# Minibinder variants against a Streptococcus lantibiotic-modifying protein

The target is a Streptococcus lantibiotic-modifying protein, or possibly one domain of it: MTIRTTHTYEYQYSLLFGDAGYLWLLLHLFSISKNQYYLQLANVTAKKLIENYDTLEEIDFALGKSGVLLPLIKYYQFTNDNTLKTFIHNSIWGNLSLFPTKRYSQRKHFRL

The starting binder: MKELIRMFLLNLYDYDEEMKIRKQEMAKKEAKTNPEKAEEYATIAAMYQMRMDQSLELLDDVDNQ

In silico complex, binder last:
């Protein structure tokens, strides 16, 4: 196994999933290297994802709104940005209607 | 906020697991007669697995905050 095999999923993810995959890759590279250049690129990429969020299709969760939210949630955990927090909160509520309701309603750890 | 993120991640994980299994079954079905198509399905299943792994990582992050 080469070093390429270990990083292949993150690289392939970035190639297959556009800017959402790219953001995830950048955050991974930041977490292992601590090179702030990756976080600077992550900021630019996150802004792009947020600006284009409403144009995304909801048909393919791997490429759609749900897939974009994962790297944005990770980025929020690094930055604690209140604008990002508000965006994620509102977007999660929009995405919850896309999941089968019975699976959502069967989750005991979520209490309201 | 934590509880909302947790709920989203768990629902997404369950959805992705169902889709991964479905694509793996489709890949097995095509393996002998349509190996190119089987590879496509296997790639899609790997994409769902990657998102499942992402969801688990984020769930661990939420639980440690």
């Amino acid at each position: 196994m080469t070093i390429r095999t270990t990083h292949t999923y993150e690289y392939q993810y970035s190639l297959l999933f556009g800017d959402a995959g790219y953001l995830w890759l950048l955050l991974h590279l930041f977490s292992i290297s601590k090179n702030q250049y990756y976080l600077q690129l992550a900021n630019v990429t996150a802004k792009k994802l947020i600006e284009n969020y409403d144009t995304l299709e909801e048909i393919d969760f791997a490429l759609g709104k749900s897939g974009v939210l994962l790297p944005l949630i990770k980025y929020y955990q690094f930055t604690n940005d209140n604008t990002l927090k508000t965006f994620i909160h509102n977007s999660i509520w929009g995405n919850l209607s896309l999941f089968p309701t019975k699976r959502y309603s069967q989750r005991k750890h979520f209490r309201l | 906020m934590k509880e909302l993120i947790r709920m989203f991640l768990l629902n997404l994980y369950d959805y992705d697991e169902e889709m991964k299994i479905r694509k793996q079954e489709m890949a097995k079905k095509e393996a002998k007669t349509n190996p190119e198509k089987a590879e496509e399905y296997a790639t899609i299943a790997a994409m769902y697995q990657m998102r499942m792994d992402q969801s688990l990582e984020l769930l661990d992050d939420v639980d440690n905050q």

Every structure and outcome here is a computational prediction, with nothing measured in the lab.

1. R51L replaces a binder arginine in helix 2 that contacts target Phe61 and Leu70 and hydrogen-bonds to the Phe61 backbone. Predicted binding is essentially unchanged, so the starting design remains the baseline. Leu51 rests against target Ala62, and a new hydrogen bond from binder Tyr15 to target Asp60 may offset the lost contacts.

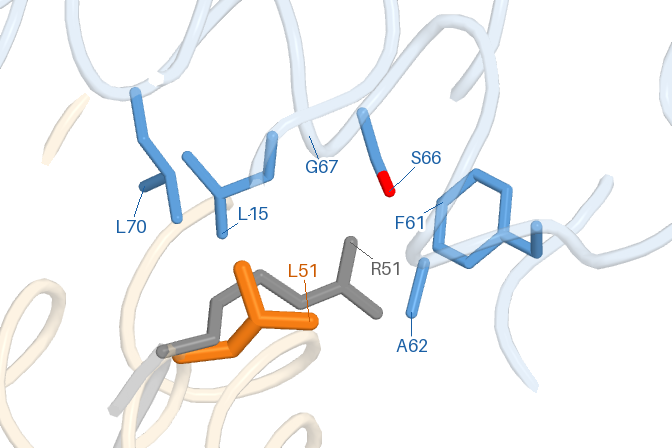
R51L near target Phe61, Ala62 and Leu70, with the old side chain gray, the new one orange and target residues blue. Dashes in these pictures mark polar contacts in a single prediction; the text follows the consensus of the predictions, so the two can differ.

2. L4M/M50S changes a helix 1 leucine lying against target His89, Ile92 and Trp93, and a helix 2 methionine against target Tyr9 and Tyr13. The pair is predicted to weaken binding sharply. No reliable pose emerges, though disturbed hydrophobic packing on either helix could be responsible.

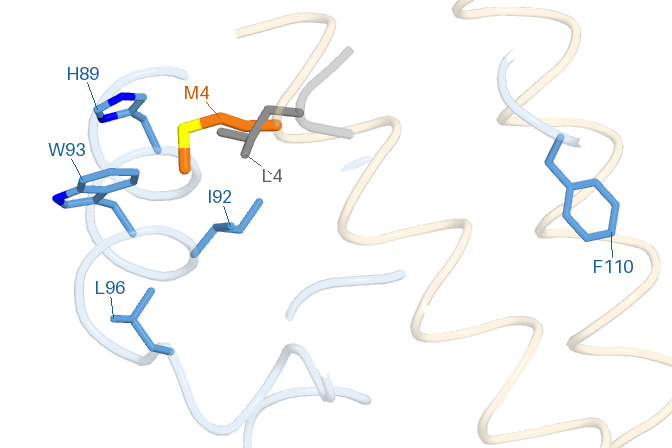
L4M beside target His89, Ile92 and Trp93.

3. R51M again removes the arginine's hydrogen bond to target Phe61. This variant is predicted to bind worse. Its placement is uncertain, leaving unexplained why methionine fares worse than leucine.

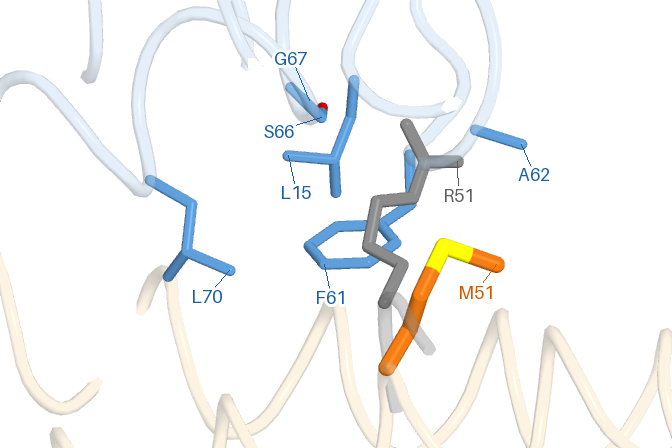
R51M with target Phe61, Ala62 and Leu70.

4. L4F/Q54T/E57H alters Leu4, by target Trp93; Gln54, hydrogen-bonded to target Tyr13; and Glu57, salt-bridged to target Lys74. The combination is computed to be highly unfavorable. Without a dependable pose, crowding at position 4 and lost polar contacts are both plausible causes.

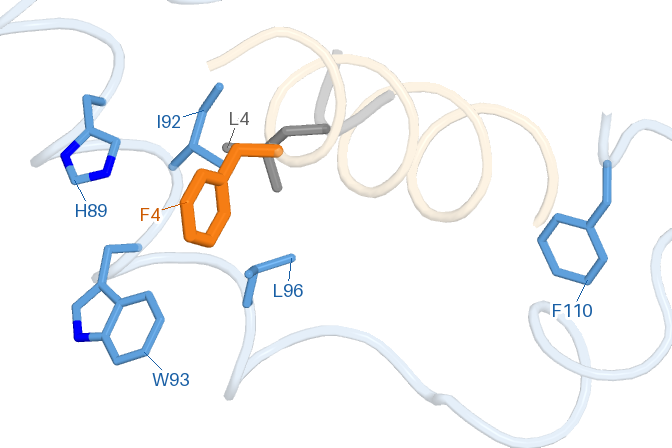
L4F near target His89, Ile92 and Trp93.

5. I5K/R6L replaces helix 1 neighbors: Ile5 touches target Ile73, while Arg6 has no steady partner. A much weaker binder is expected. The geometry is unresolved, but putting a charge into a hydrophobic contact is a likely cost.

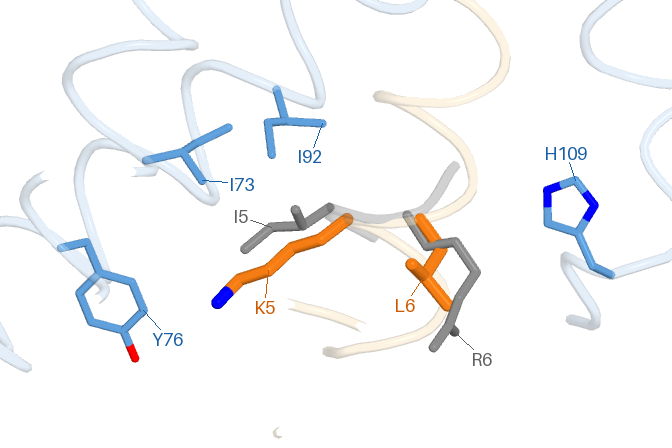
I5K/R6L laid onto the baseline pose, near target Ile73, Tyr76 and Ile92.

6. D14Y/M47F/R51V changes Asp14, salt-bridged to target Arg107; Met47, against target Leu16 and Phe17; and Arg51, by target Phe61. Together they are predicted to weaken binding. The complex is poorly defined; losing both polar interactions may matter, but no single replacement can be blamed.

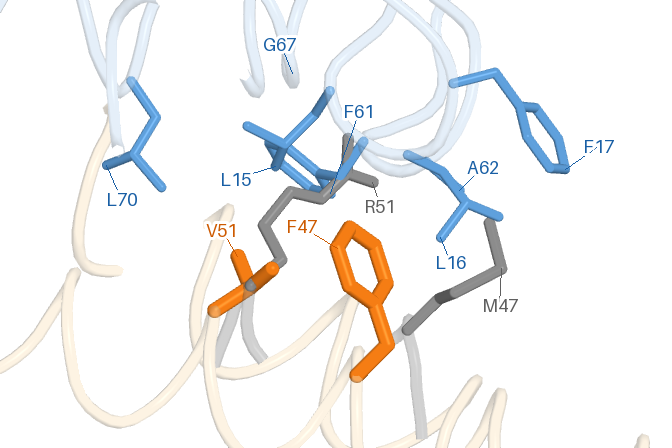
R51V and M47F with target Leu16, Phe17 and Phe61.

7. M7V/R51M shortens Met7, which meets target Tyr104, and again replaces the arginine by target Phe61. The result is computed to be unfavorable, with no trustworthy pose. R51M alone behaves similarly, so this says little about valine.

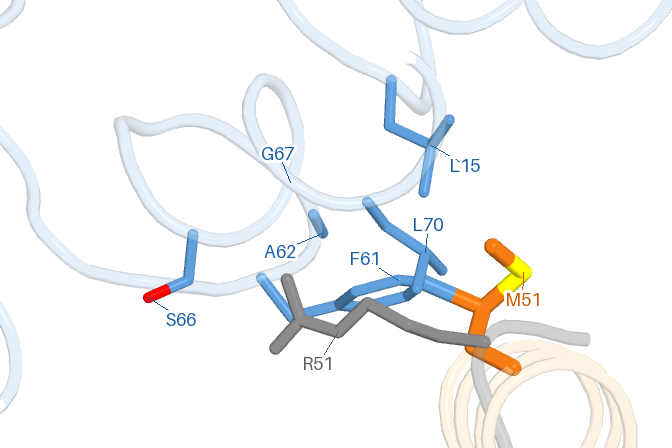
R51M beside target Phe61, Ser66 and Leu70.

8. L12Y/R51L combines the round 1 replacement with a change to Leu12, which contacts target Leu70 and Phe99 from helix 1. The design is predicted to bind worse. Its contacts are uncertain, but since R51L alone is neutral, suspicion falls on the bulkier, more polar tyrosine.

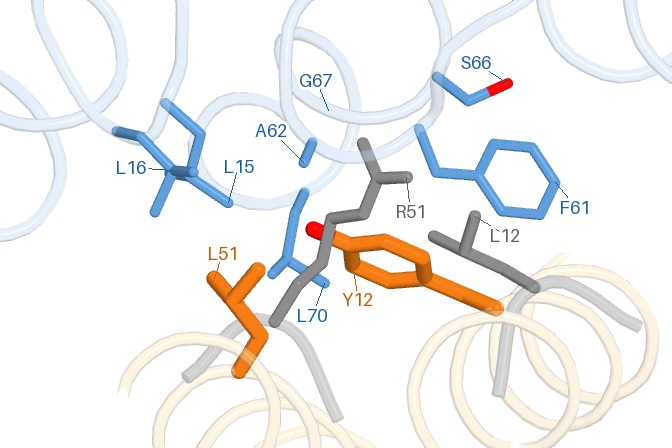
R51L and L12Y near target Phe61, Ser66 and Leu70.

9. I5Q exchanges only the isoleucine against target Ile73. This is predicted to weaken binding greatly. Although no clear pose results, the loss with an uncharged amide suggests that this site needs hydrophobic packing, consistent with round 5.

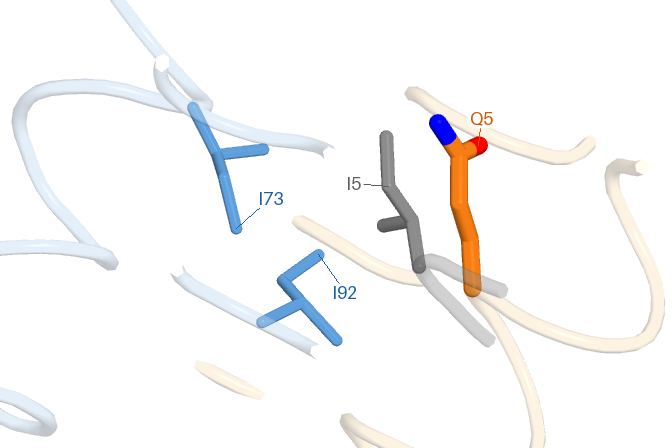
I5Q laid onto the baseline pose, beside target Ile73 and Ile92.

10. F8L/E57W changes Phe8, nestled among target Leu69, Ile73, Ile92 and Phe99, and Glu57, paired with target Lys74. The variant is expected to be a far weaker binder. It cannot be placed reliably; an underfilled pocket, the missing salt bridge or both could explain the loss.

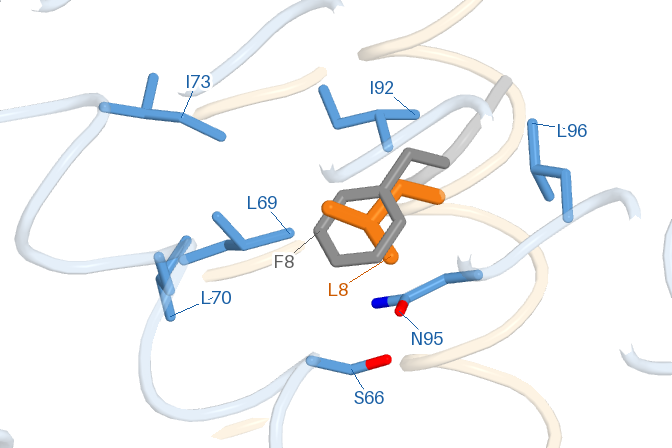
F8L among target Leu69, Ile73 and Ile92.

11. Q54M replaces the helix 2 glutamine that hydrogen-bonds to target Tyr13 and lies against target Trp24 and Leu70. It is predicted to strengthen binding and becomes the baseline. Met54 keeps the Trp24 and Leu70 contacts, whose nonpolar surfaces probably suit a thioether better than an amide. As the pose shifts, binder Glu57 gains a hydrogen bond to target His28, and binder Glu18 loses its salt bridge to target Arg103.

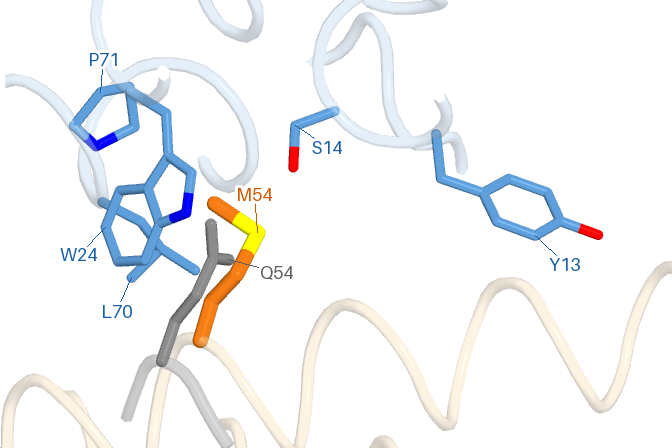
Q54M with target Tyr13, Trp24 and Leu70.

12. M50Q replaces a methionine now resting on target Phe17. Predicted binding is about the same, and the baseline stays. Gln50 only grazes target Gln12, and the shifted pose loses the hydrogen bond to target His28, suggesting that neither this bond nor Met50 is essential.

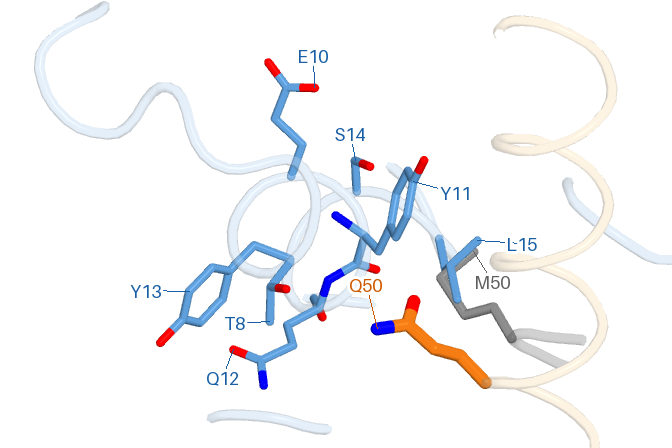
M50Q near target Tyr11, Gln12 and Tyr13.

13. L12Y/E57P alters Leu12, against target Leu70 and Phe99, and Glu57, which engages target Trp24, His28 and Lys74. The pair is computed to be strongly unfavorable. Tyr12 meets target Ser66 and Phe99, Pro57 has no stable contact, and binder Asp61 also loses its salt bridge to Lys74. Proline may distort helix 2, though tyrosine could share the blame.

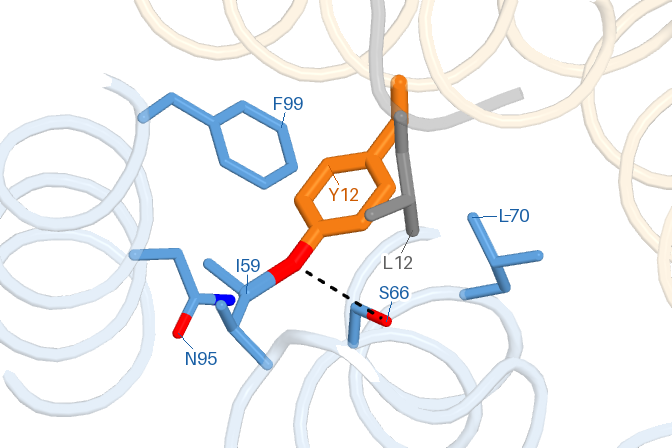
L12Y beside target Ser66, Leu70 and Phe99.

14. L4P/I5G replaces Leu4, against target His89, Ile92 and Trp93, and Ile5, against target Ile73 and Tyr76. This design is predicted to bind far worse. No convincing pose forms; both replacements remove hydrophobic surface and probably destabilize the start of helix 1.

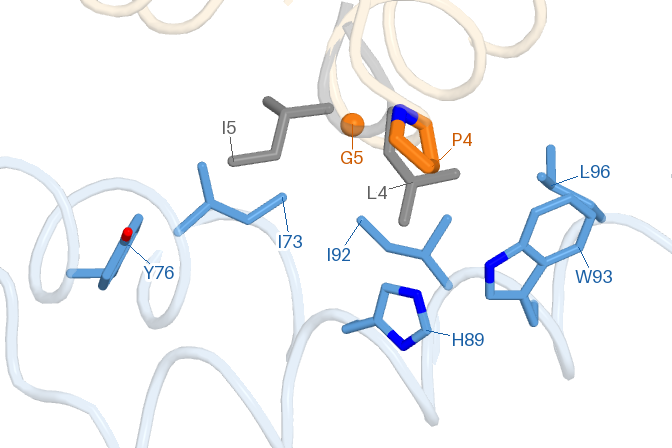
L4P/I5G laid onto the baseline pose, near target Ile73, Tyr76 and Trp93.

15. M7A/F8V trims Met7, on target Tyr104, and Phe8, among target Leu69, Ile73, Ile92 and Phe99. A weaker binder is expected. Ala7 just brushes target Leu112, while Val8 keeps only Ile92 and Phe99. The smaller side chains probably leave space unfilled, and binder Leu12 and Tyr15 also lose contacts as the pose moves.

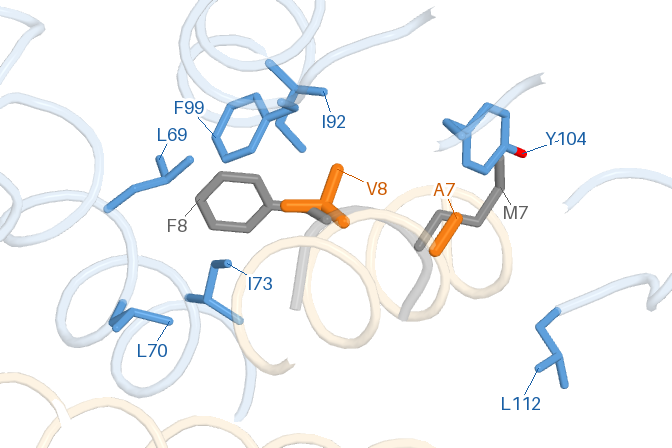
F8V and M7A with target Ile73, Ile92, Phe99 and Tyr104.

16. E25K/R51F/V62L changes Glu25, without a steady partner; Arg51, now only against target Leu70; and Val62, grazing target Gln77. The set is computed to be favorable, and all three enter the baseline. In a shifted pose, Phe51 reaches target Leu15, Leu16, Ala62 and Leu63, while Lys25 and Leu62 add no contacts. That hydrophobic packing is the likeliest explanation, although its effect is not isolated.

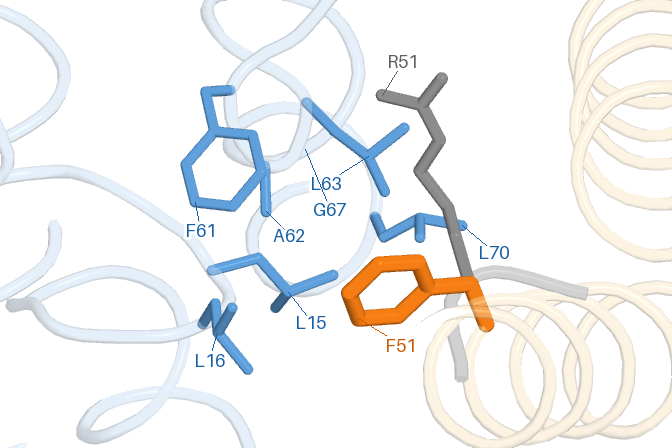
R51F among target Leu15, Leu16, Ala62 and Leu63.

17. M54Q restores glutamine where methionine contacts target Leu15, Trp24 and Leu70. The reversal is predicted to weaken binding severely. It gives no reliable pose, but together with round 11 it suggests that this patch prefers a nonpolar partner.

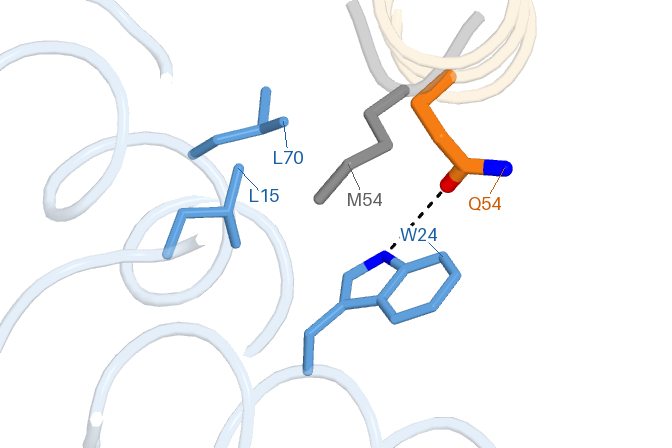
M54Q beside target Leu15, Trp24 and Leu70.

18. E18S/F51L replaces Glu18, now lacking a steady contact, and Phe51, against target Leu15, Leu16, Ala62 and Leu63. The variant is predicted to bind better and becomes the baseline. Ser18 stays unengaged, and Leu51 meets target Leu63 and Leu70. Binder Phe8 regains target Phe99, lost in round 16, and binder Leu12 reaches target Ala62 and Ser66. The smaller leucine may let helix 1 settle, though serine could contribute. Leucine's neutral showing in round 1 suggests that context matters.

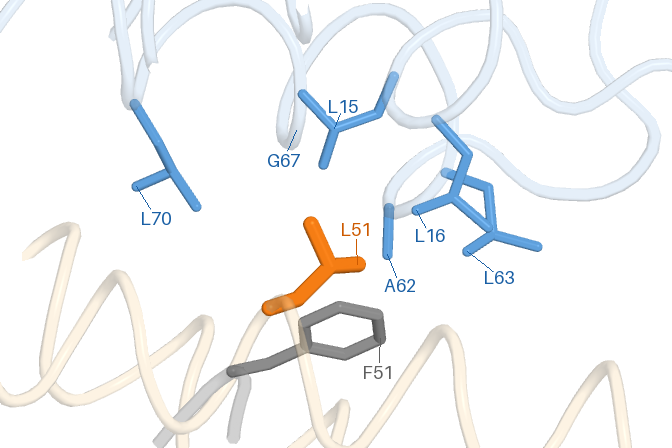
F51L with target Ala62, Leu63 and Leu70.

The best design overall, from round 18, carries E18S/E25K/R51L/Q54M/V62L and is predicted to bind far better than the start: MKELIRMFLLNLYDYDESMKIRKQKMAKKEAKTNPEKAEEYATIAAMYQMLMDMSLELLDDLDNQ

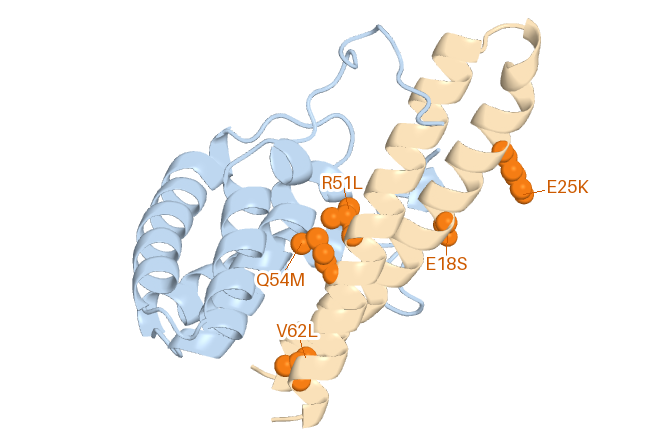
The final complex, with the target pale blue, the binder pale orange and side chains that differ from the start as orange spheres.

Against this target, the predictions favor a hydrophobic face spanning both binder helices. On helix 1, that means Leu4 against target His89, Ile92 and Trp93, a nonpolar Ile5 against target Ile73, a large aromatic Phe8 among target Leu69, Ile92 and Phe99, and Leu12 by target Leu70. Of these, only position 5 is tested alone. On helix 2, the clearest preference is methionine over glutamine at 54, sharing target Trp24 and Leu70 with binder Leu58. Leucine suits position 51 in the final setting, but hydrophobicity alone is not enough there.

Polar contacts border this face: binder Glu57 and Asp61 pair with target Lys74, and binder Tyr15 and Tyr48 hydrogen-bond to target Asp60. Binder position 50 tolerates glutamine. The predictions argue against polar side chains at binder positions 5 and 54 and, on the less direct evidence of combined replacements, against shrinking Phe8, putting tyrosine at 12, removing the acid at 57, or placing proline or glycine in the contacting helices.